Mutations of a nanobody against an Hpt domain-containing protein

The target was an Hpt domain-containing protein, represented by this sequence: MAQNFDQEQLEQLAGGDKVFEKELLQMFVGDTENSLQQLATAINTDNQSAVQEVAHYIKGASANVGAVAMSSVAAQLETMAKTGNLGAAAQYLRQLQVLHQDVRRLAH

The starting nanobody, numbered sequentially along its chain, was: QVQLQESGGGLVQAGGSLRLSCTTSGFTFDNLVMSWFRQAPGEEREFVGAIFLSNGNTYYADSVKGRFTISRDNAKNTFYLQMNSLKTEDTAVYYCAALPFGYGPPGQNMYWGQGTQVTVSS

Co-folded model of the target and the binder:
Amino acid sequence: MAQNFDQEQLEQLAGGDKVFEKELLQMFVGDTENSLQQLATAINTDNQSAVQEVAHYIKGASANVGAVAMSSVAAQLETMAKTGNLGAAAQYLRQLQVLHQDVRRLAH
Amino acid sequence: QVQLQESGGGLVQAGGSLRLSCTTSGFTFDNLVMSWFRQAPGEEREFVGAIFLSNGNTYYADSVKGRFTISRDNAKNTFYLQMNSLKTEDTAVYYCAALPFGYGPPGQNMYWGQGTQVTVSS
Repeated sequence: MAQNFDQEQLEQLAGGDKVFEKELLQMFVGDTENSLQQLATAINTDNQSAVQEVAHYIKGASANVGAVAMSSVAAQLETMAKTGNLGAAAQYLRQLQVLHQDVRRLAH
Repeated sequence: QVQLQESGGGLVQAGGSLRLSCTTSGFTFDNLVMSWFRQAPGEEREFVGAIFLSNGNTYYADSVKGRFTISRDNAKNTFYLQMNSLKTEDTAVYYCAALPFGYGPPGQNMYWGQGTQVTVSS
């Protein structure tokens, strides 16, 4: 498992059932794809509160399935949005998109 | 606030059947996974089965596959675990759990009910 992912947390969440683990990851991947589209729109429209809210959501969802790198990046983006500084928001979005594809490959 | 309450536990003879209920309140989520876990004394909590609200798909641990069925009441807010062909090794406290993706504090894995005791006698 990549160091960006806590497999032990996912395993405990699913009680060790590998089919359930895969389904949880696939649900996360699809849900997060929608959230990333919302995040892109919020950044493009300079909507600070929407960036903050969507980043918070991604942080929580990522943490739940053990996607610890995604949760960390989303937390940084959330903190940035709270200060009103969206200058690097697109960079964080690109990082989240890359990490999302890594999880997608893991869920396949 | 999300709350879960299990009911329907009790004492049953091996080979018998029992239906557990999980009543939920406070859920406003579309991406909710409802699951059942069990824990016998001195053992780790064990996955029993789950239902995904988004598509209705169900999943079961190998130890209960073919004997247990998860279903949802059409009136919503109540989920069931139908347990058939019970064995003494099914004796445990059974927990209903809910996993809402992206809702709740960071690091929140699951919301848990209080548990209901199932005892299977020989």

All structures and outcomes described here were predicted computationally, and none was tested by experiment.

1. The mutation P to A at position 106, in the binder's CDR3, was predicted to leave the interaction with the target essentially as it was. Proline had only grazed target A63, and alanine did the same, so the ring appeared to add little to the interface. The starting design remained the parent.

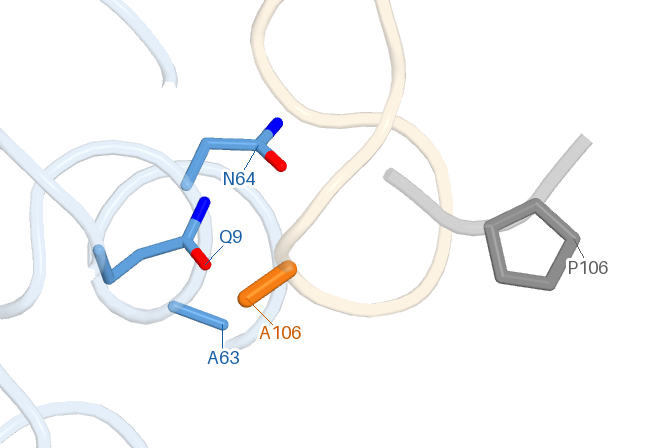
P to A at position 106 near target Q9, A63 and N64, with the old binder overlaid on the new pose (old side chain gray, new orange, target residues blue). Dashes in these pictures mark polar contacts in a single prediction; the discussion ignores those that don't recur across predictions.

2. The modeled complex suggested that N to I at position 109, in CDR3, did not appreciably change binding. A hydrogen bond to target Q9 gave way to packing against target N64. Elsewhere, the backbone of binder G102 gained a hydrogen bond to target Y57, while binder N31 lost its bond to target D31. These changes may have offset each other, and the parent was kept.

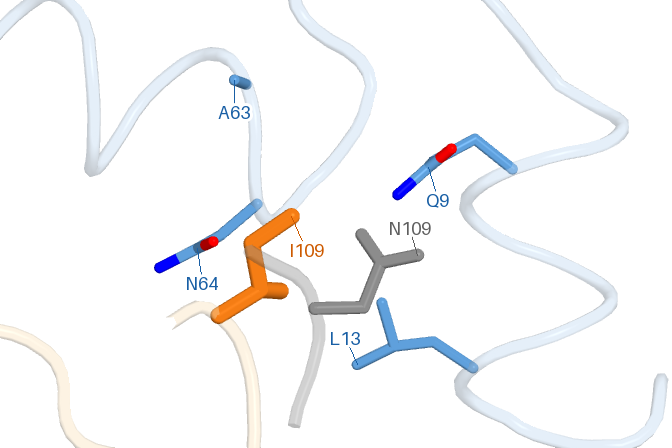
N to I at position 109, with target Q9, L13, A63 and N64.

3. Following Y to D at position 59, in CDR2, predicted binding was about the same. Aspartate still lay against target V19 and E23, but it lost tyrosine's hydrogen bond to E23 and brought a negative charge close to target D17 and E23. The contacts did not explain why this was tolerated. Tyrosine was retained.

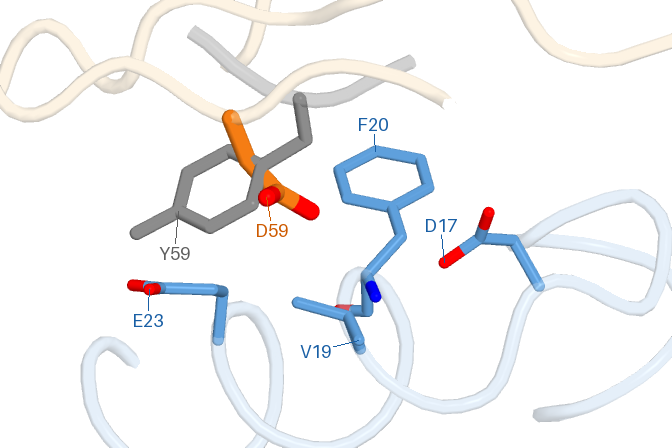
Y to D at position 59, with target D17, V19, F20 and E23.

4. Changing Q to S at position 108, in CDR3, had little effect on the computed interaction. Both polar side chains made only glancing contact with target N64, so shortening this one presumably sacrificed little. The parent stayed the same.

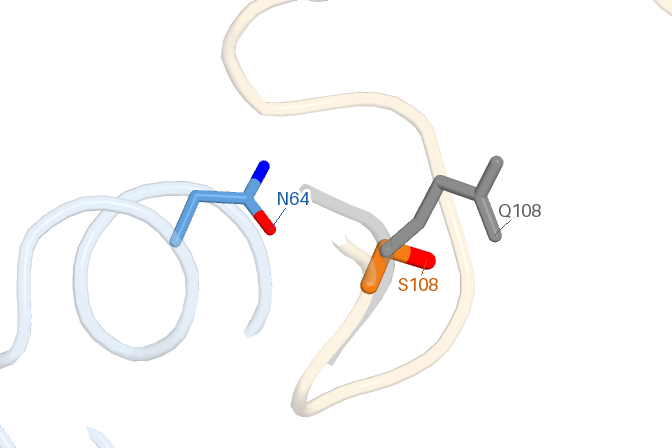
Q to S at position 108, beside target N64.

5. Modeling indicated that N to F at position 31, in CDR1, left binding near that of the parent. Asparagine had rested on target M27 and hydrogen-bonded to target D31, whereas phenylalanine found no stable partner, and binder V33 also lost contact with target M27. Those contacts seemed to matter little in this parent, which was kept.

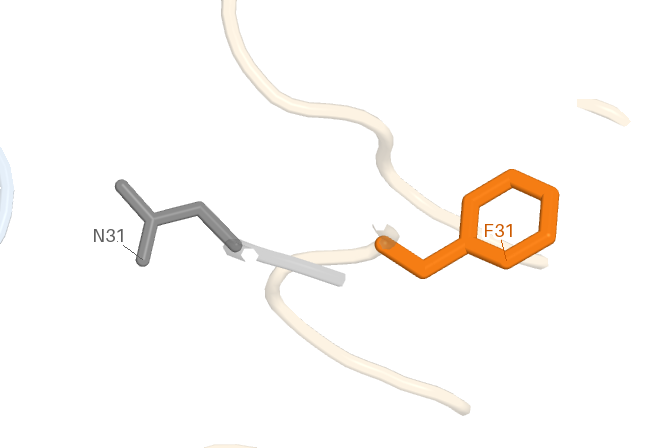
N to F at position 31, with the old binder overlaid on the new pose and no target residue near enough to draw.

6. After F to V at position 52, in CDR2, predicted binding was enhanced. Phenylalanine had spread across target F20, E23, L24 and M27, while valine reached only M27. However, binder N55 and N57 now hydrogen-bonded to target E23, and the backbone of binder N109 to target N64. The smaller hydrophobic side chain plausibly let its polar neighbors approach the glutamate on the target helix. This variant became the parent.

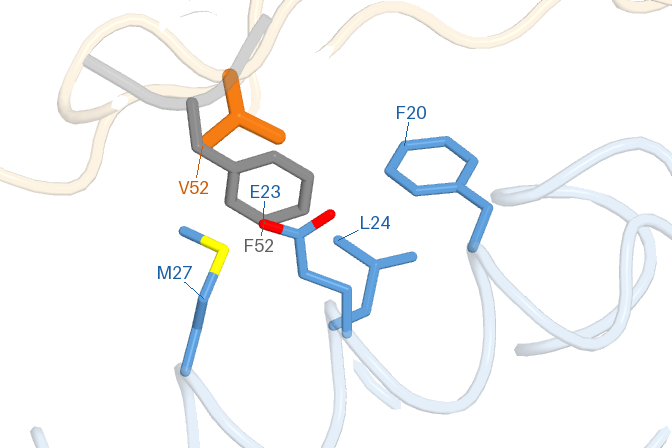
F to V at position 52, with target F20, E23, L24 and M27.

7. Together, L to Y at position 32, in CDR1, and Q to D at position 108 strengthened the predicted interaction. Neither residue at position 32 engaged the target consistently, and the faint contact at position 108 moved from target N64 to target H56 and Y57. These contacts did not account for the gain, and neither mutation could be credited alone. Both were carried forward.

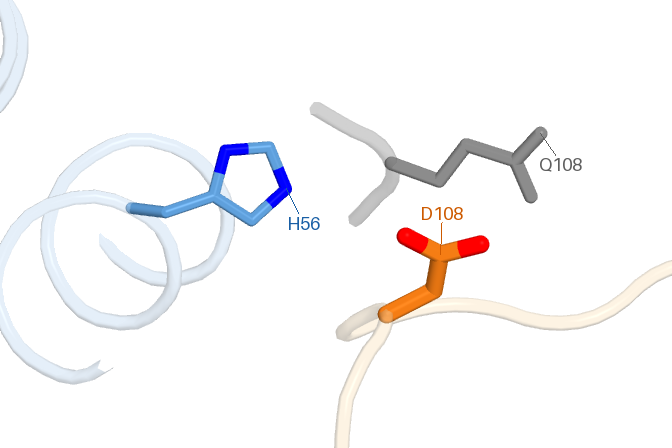
Q to D at position 108 near target H56, with the old binder overlaid on the new pose.

8. The modeled complex suggested that N to Y at position 31 greatly loosened binding relative to the parent. Asparagine now only brushed target M27, tyrosine held no lasting contact, and binder N109 gained packing against target N64. The contacts left so large a loss unexplained, especially as phenylalanine had been tolerated here in the starting design. The mutation was dropped.

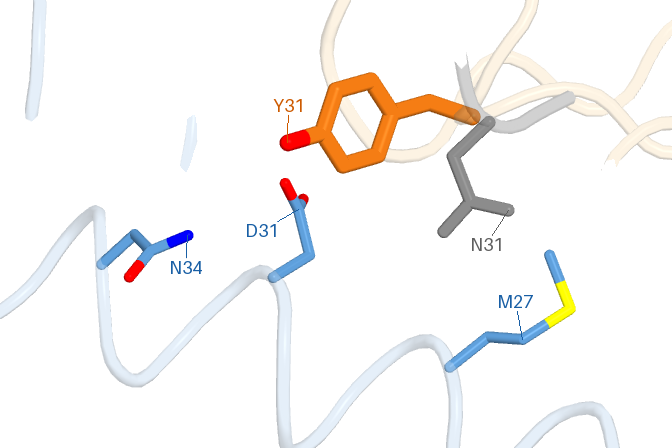
N to Y at position 31, with target M27, D31 and N34.

9. Following Y to I at position 59, predicted binding was reduced, and the parent was kept. Tyrosine had covered target V19 and F20 and hydrogen-bonded to target E23, whereas isoleucine lay against target D17 and F20. Binder V52 lost its packing and binder N57 its hydrogen bond at target E23, and binder F101 parted from target D31. Since aspartate had been tolerated earlier, tyrosine may have become important only once the polar network around target E23 had formed.

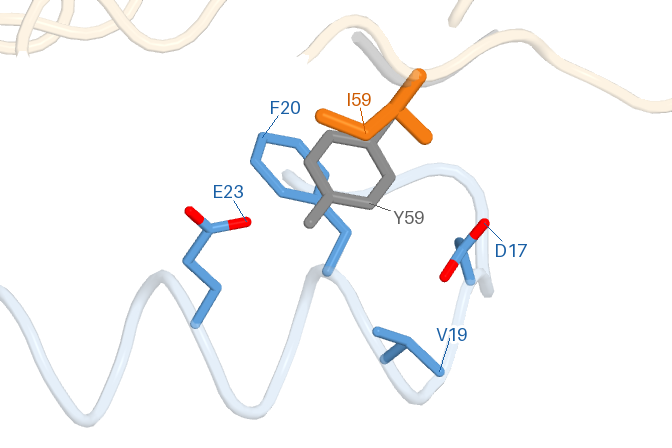
Y to I at position 59, with target D17, V19, F20 and E23.

10. The mutation M to Y at position 110, in CDR3, weakened the computed interaction. Methionine had touched both target L13 and N64, but tyrosine kept only L13. A flexible chain probably followed this surface better than a rigid ring, and methionine was retained.

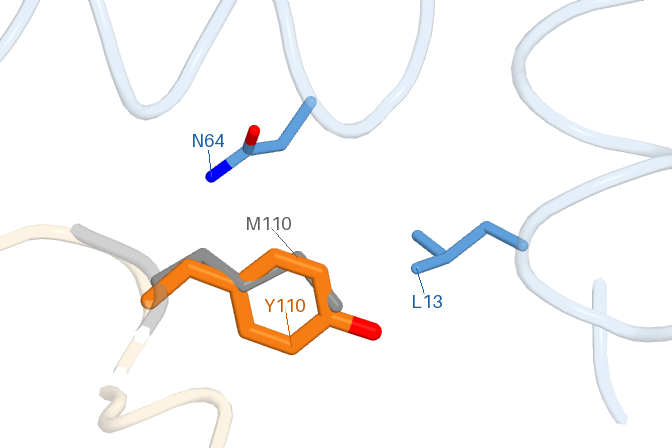
M to Y at position 110, with target L13 and N64.

11. In the model, F to W at position 101 with N to Q at position 109, both in CDR3, loosened binding sharply. The nanobody adopted a different pose. Phenylalanine had sat against target L24, M27, F28 and D31, while tryptophan met target F28, A61, N64 and V65 and hydrogen-bonded to D31. Glutamine lost asparagine's packing against target Y57, G60 and A61 and its hydrogen bonds to target N64. Either larger side chain could have spoiled the fit, and neither was kept.

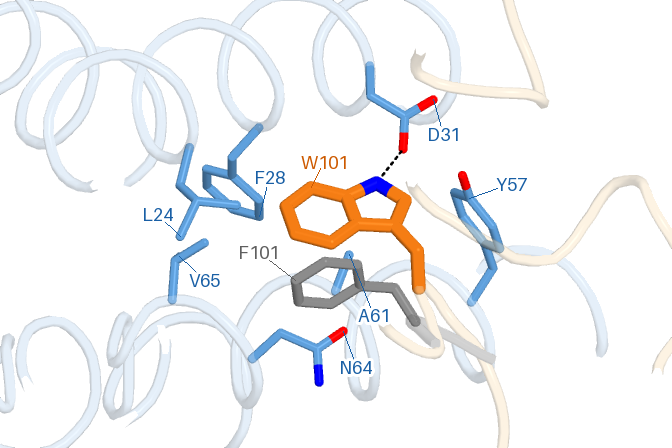
F to W at position 101 among target L24, F28, D31, A61, N64 and V65, with the old binder overlaid on the new pose.

12. After A to I at position 50, in CDR2, and Y to T at position 103, in CDR3, predicted binding was greatly reduced. The pose again changed, with binder position 50 moving from target F20 to M27, and position 103 from target N34 to H56. Isoleucine may have been too bulky beside target F20, but its effect could not be separated from the loss of tyrosine. The parent was retained.

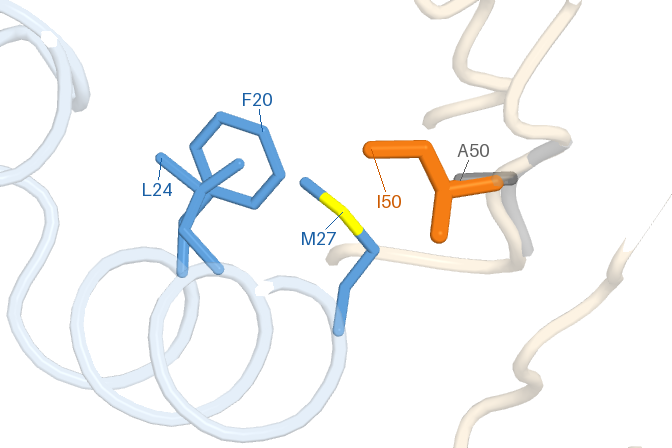
A to I at position 50 near target F20, L24 and M27, with the old binder overlaid on the new pose.

13. Combining V to F at position 52 with Y to R at position 103 weakened the predicted interaction. Phenylalanine added target F20 and L24 to valine's contacts with E23 and M27, while arginine exchanged tyrosine's packing against target N34 for a slight touch on target D31. Binder N57 gained packing against target E23, but binder V33 lost target M27. The loss was consistent with the earlier preference for valine, although arginine may have contributed. Both mutations were discarded.

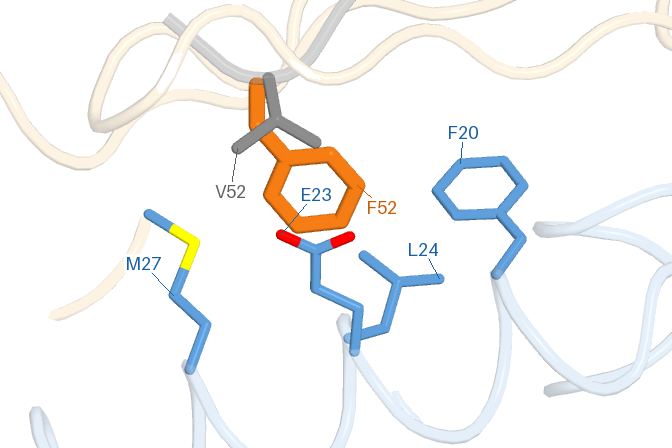
V to F at position 52, with target F20, E23, L24 and M27.

14. The modeled complex suggested that V to F at position 52 with Y to G at position 103 made binding far looser than in the parent. Phenylalanine made the same contacts as in the preceding variant, glycine only skimmed target D31 and Y57, and binder F101 lost target L24. The two variants differed only at position 103, so glycine appeared less suitable there than arginine, perhaps because it made the loop too flexible. Neither mutation was kept.

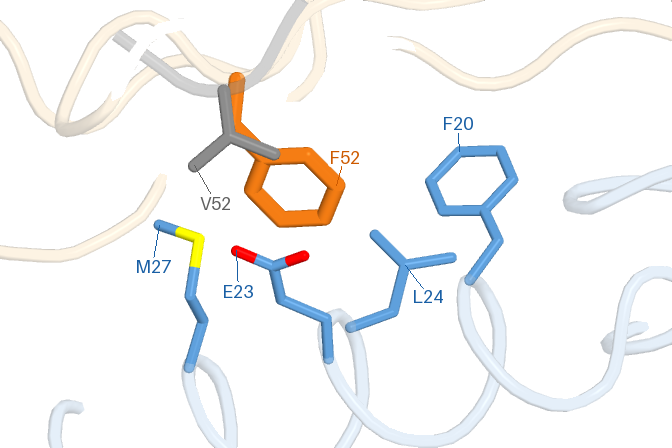
V to F at position 52 in this variant, beside target F20, E23, L24 and M27.

15. Following P to S at position 106, predicted binding was essentially unaltered. Proline's marginal contact with target Y57 disappeared. Binder Y59 gained contact with target D17 and binder P105 with target Q38 and V54, while binder L99 lost target L13. As with alanine, the position seemed permissive, and the parent was kept.

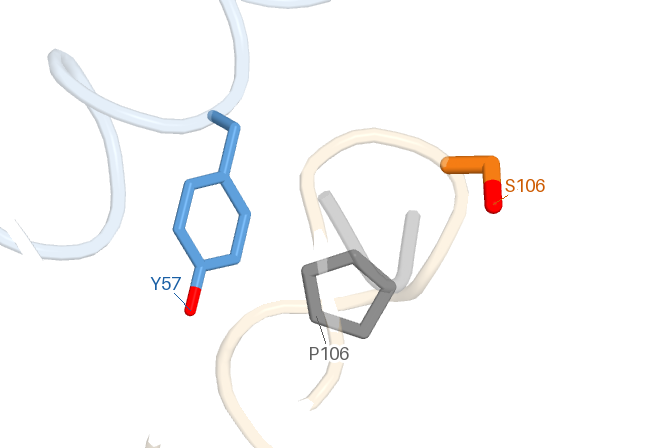
P to S at position 106, beside target Y57.

16. Changing D to I at position 108 weakened the computed interaction. Aspartate had lightly touched target H56 and Y57, whereas isoleucine made no persistent contact, although the backbone of binder G107 gained a hydrogen bond to target H56. Given that glutamine and serine had been interchangeable earlier, this probably exposed position may have preferred a polar side chain. Aspartate stayed.

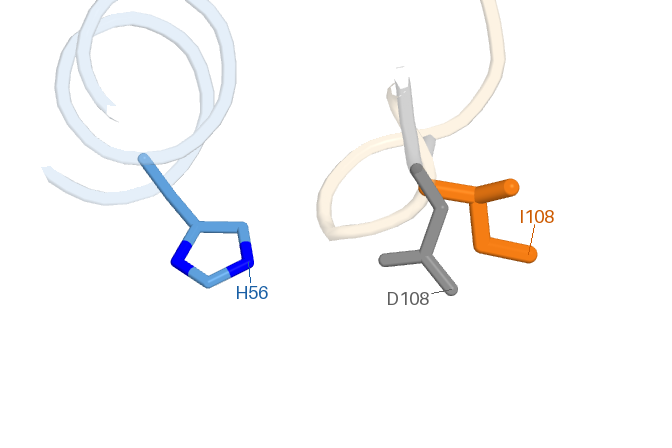
D to I at position 108, beside target H56.

17. Modeling indicated that G to S at position 104 with P to V at position 106, both in CDR3, hardly changed binding. Serine picked up a faint contact with target Y57 that glycine had lacked, and valine lost the one proline had made. Both positions appeared peripheral, and the parent was retained.

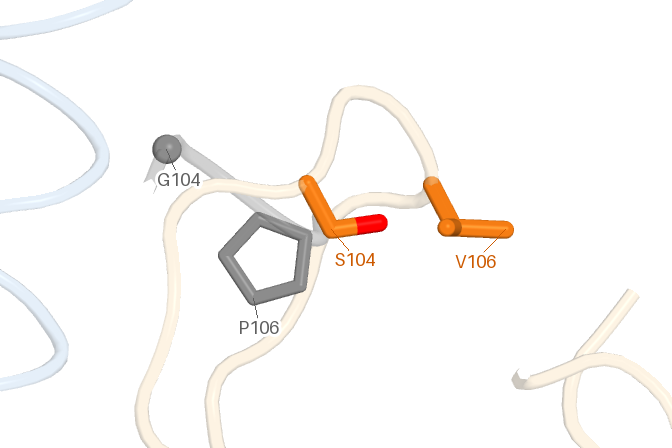
G to S at position 104 and P to V at position 106, with the old binder overlaid on the new pose and no target residue near enough to draw.

18. After P to R at position 100, in CDR3, predicted binding was enhanced. Proline had scarcely reached target D31 and Y57, but arginine lay against Y57, a pairing that suits a long cationic side chain and an aromatic ring. Binder Y103 gained a backbone hydrogen bond to target D31 and packing against target Q38 and V54, while binder F101 lost target D31. Removing proline may also have freed the loop to settle. This variant became the parent.

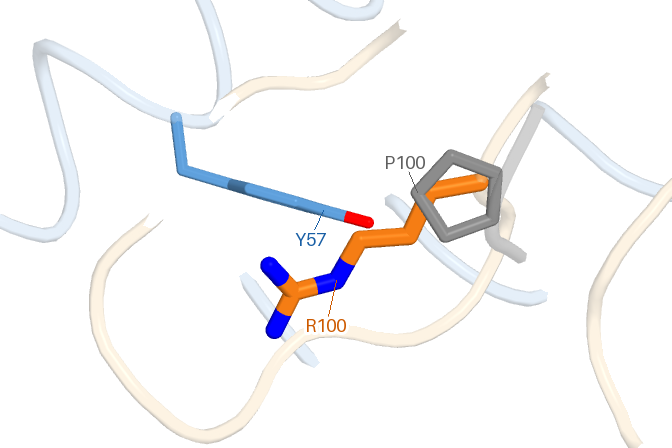
P to R at position 100, beside target Y57.

19. The mutation N to K at position 109 severely weakened the predicted interaction and was dropped. Asparagine had fitted against target Y57, G60 and A61 and hydrogen-bonded to the backbone of Y57 and A61, while lysine kept only G60. Binder P106 gained target E53, but binder F37 lost target L13, binder R100 lost target Y57, and binder Y103 lost its backbone bond to target D31. A short amide apparently suited this close approach to the helix, a fit absent from the starting design, where isoleucine had been tolerated.

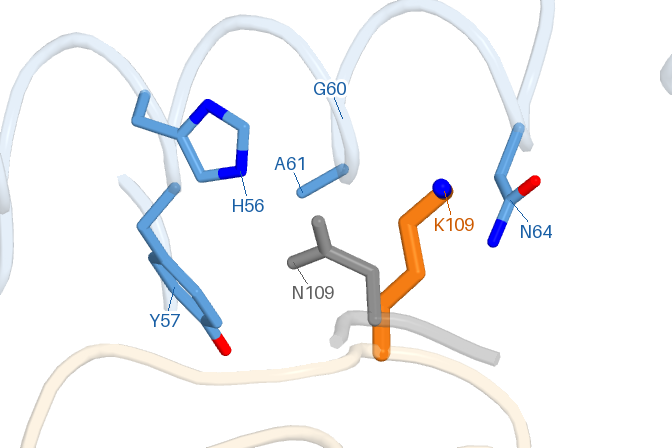
N to K at position 109, with target H56, Y57, G60, A61 and N64.

The best design was variant 18, which was predicted to bind far better than the starting nanobody. It carried L to Y at position 32, F to V at position 52, P to R at position 100 and Q to D at position 108, giving this sequence: QVQLQESGGGLVQAGGSLRLSCTTSGFTFDNYVMSWFRQAPGEEREFVGAIVLSNGNTYYADSVKGRFTISRDNAKNTFYLQMNSLKTEDTAVYYCAALRFGYGPPGDNMYWGQGTQVTVSS

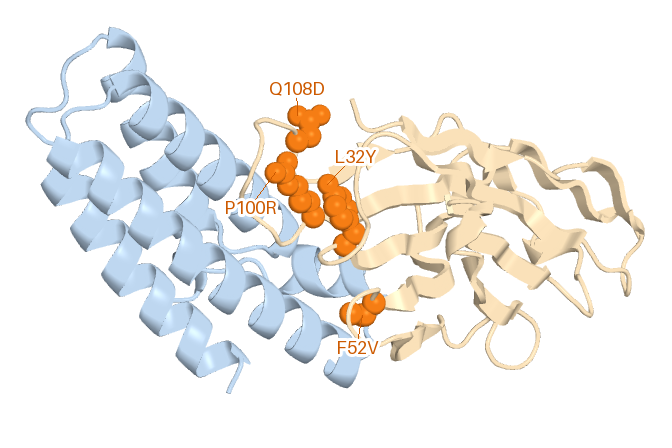
The whole final complex, with the target pale blue, the binder pale orange and the side chains that differ from the start as orange spheres.

Overall, the predictions favored a binder that covered the hydrophobic helical surface of target L13, F20, L24, M27 and F28, using binder V33, F37, F47, A50, V52, L99 and F101. At position 52 they preferred compact valine to phenylalanine, accompanied by hydrogen bonds from binder N55, N57 and Y59 to target E23. In CDR3 they favored R100 and Y103 against target Y57, the short amide of binder N109 against the target backbone, a polar residue at position 108 and flexible methionine at position 110. Position 106 tolerated every replacement tried.

Once these contacts had formed, the predictions argued against lysine at binder position 109, isoleucine at 59 or 108, and tyrosine at 31 or 110. Larger side chains at 50 or 101 and replacement of Y103 also looked best avoided, though with less certainty, because each had been tested only alongside another mutation.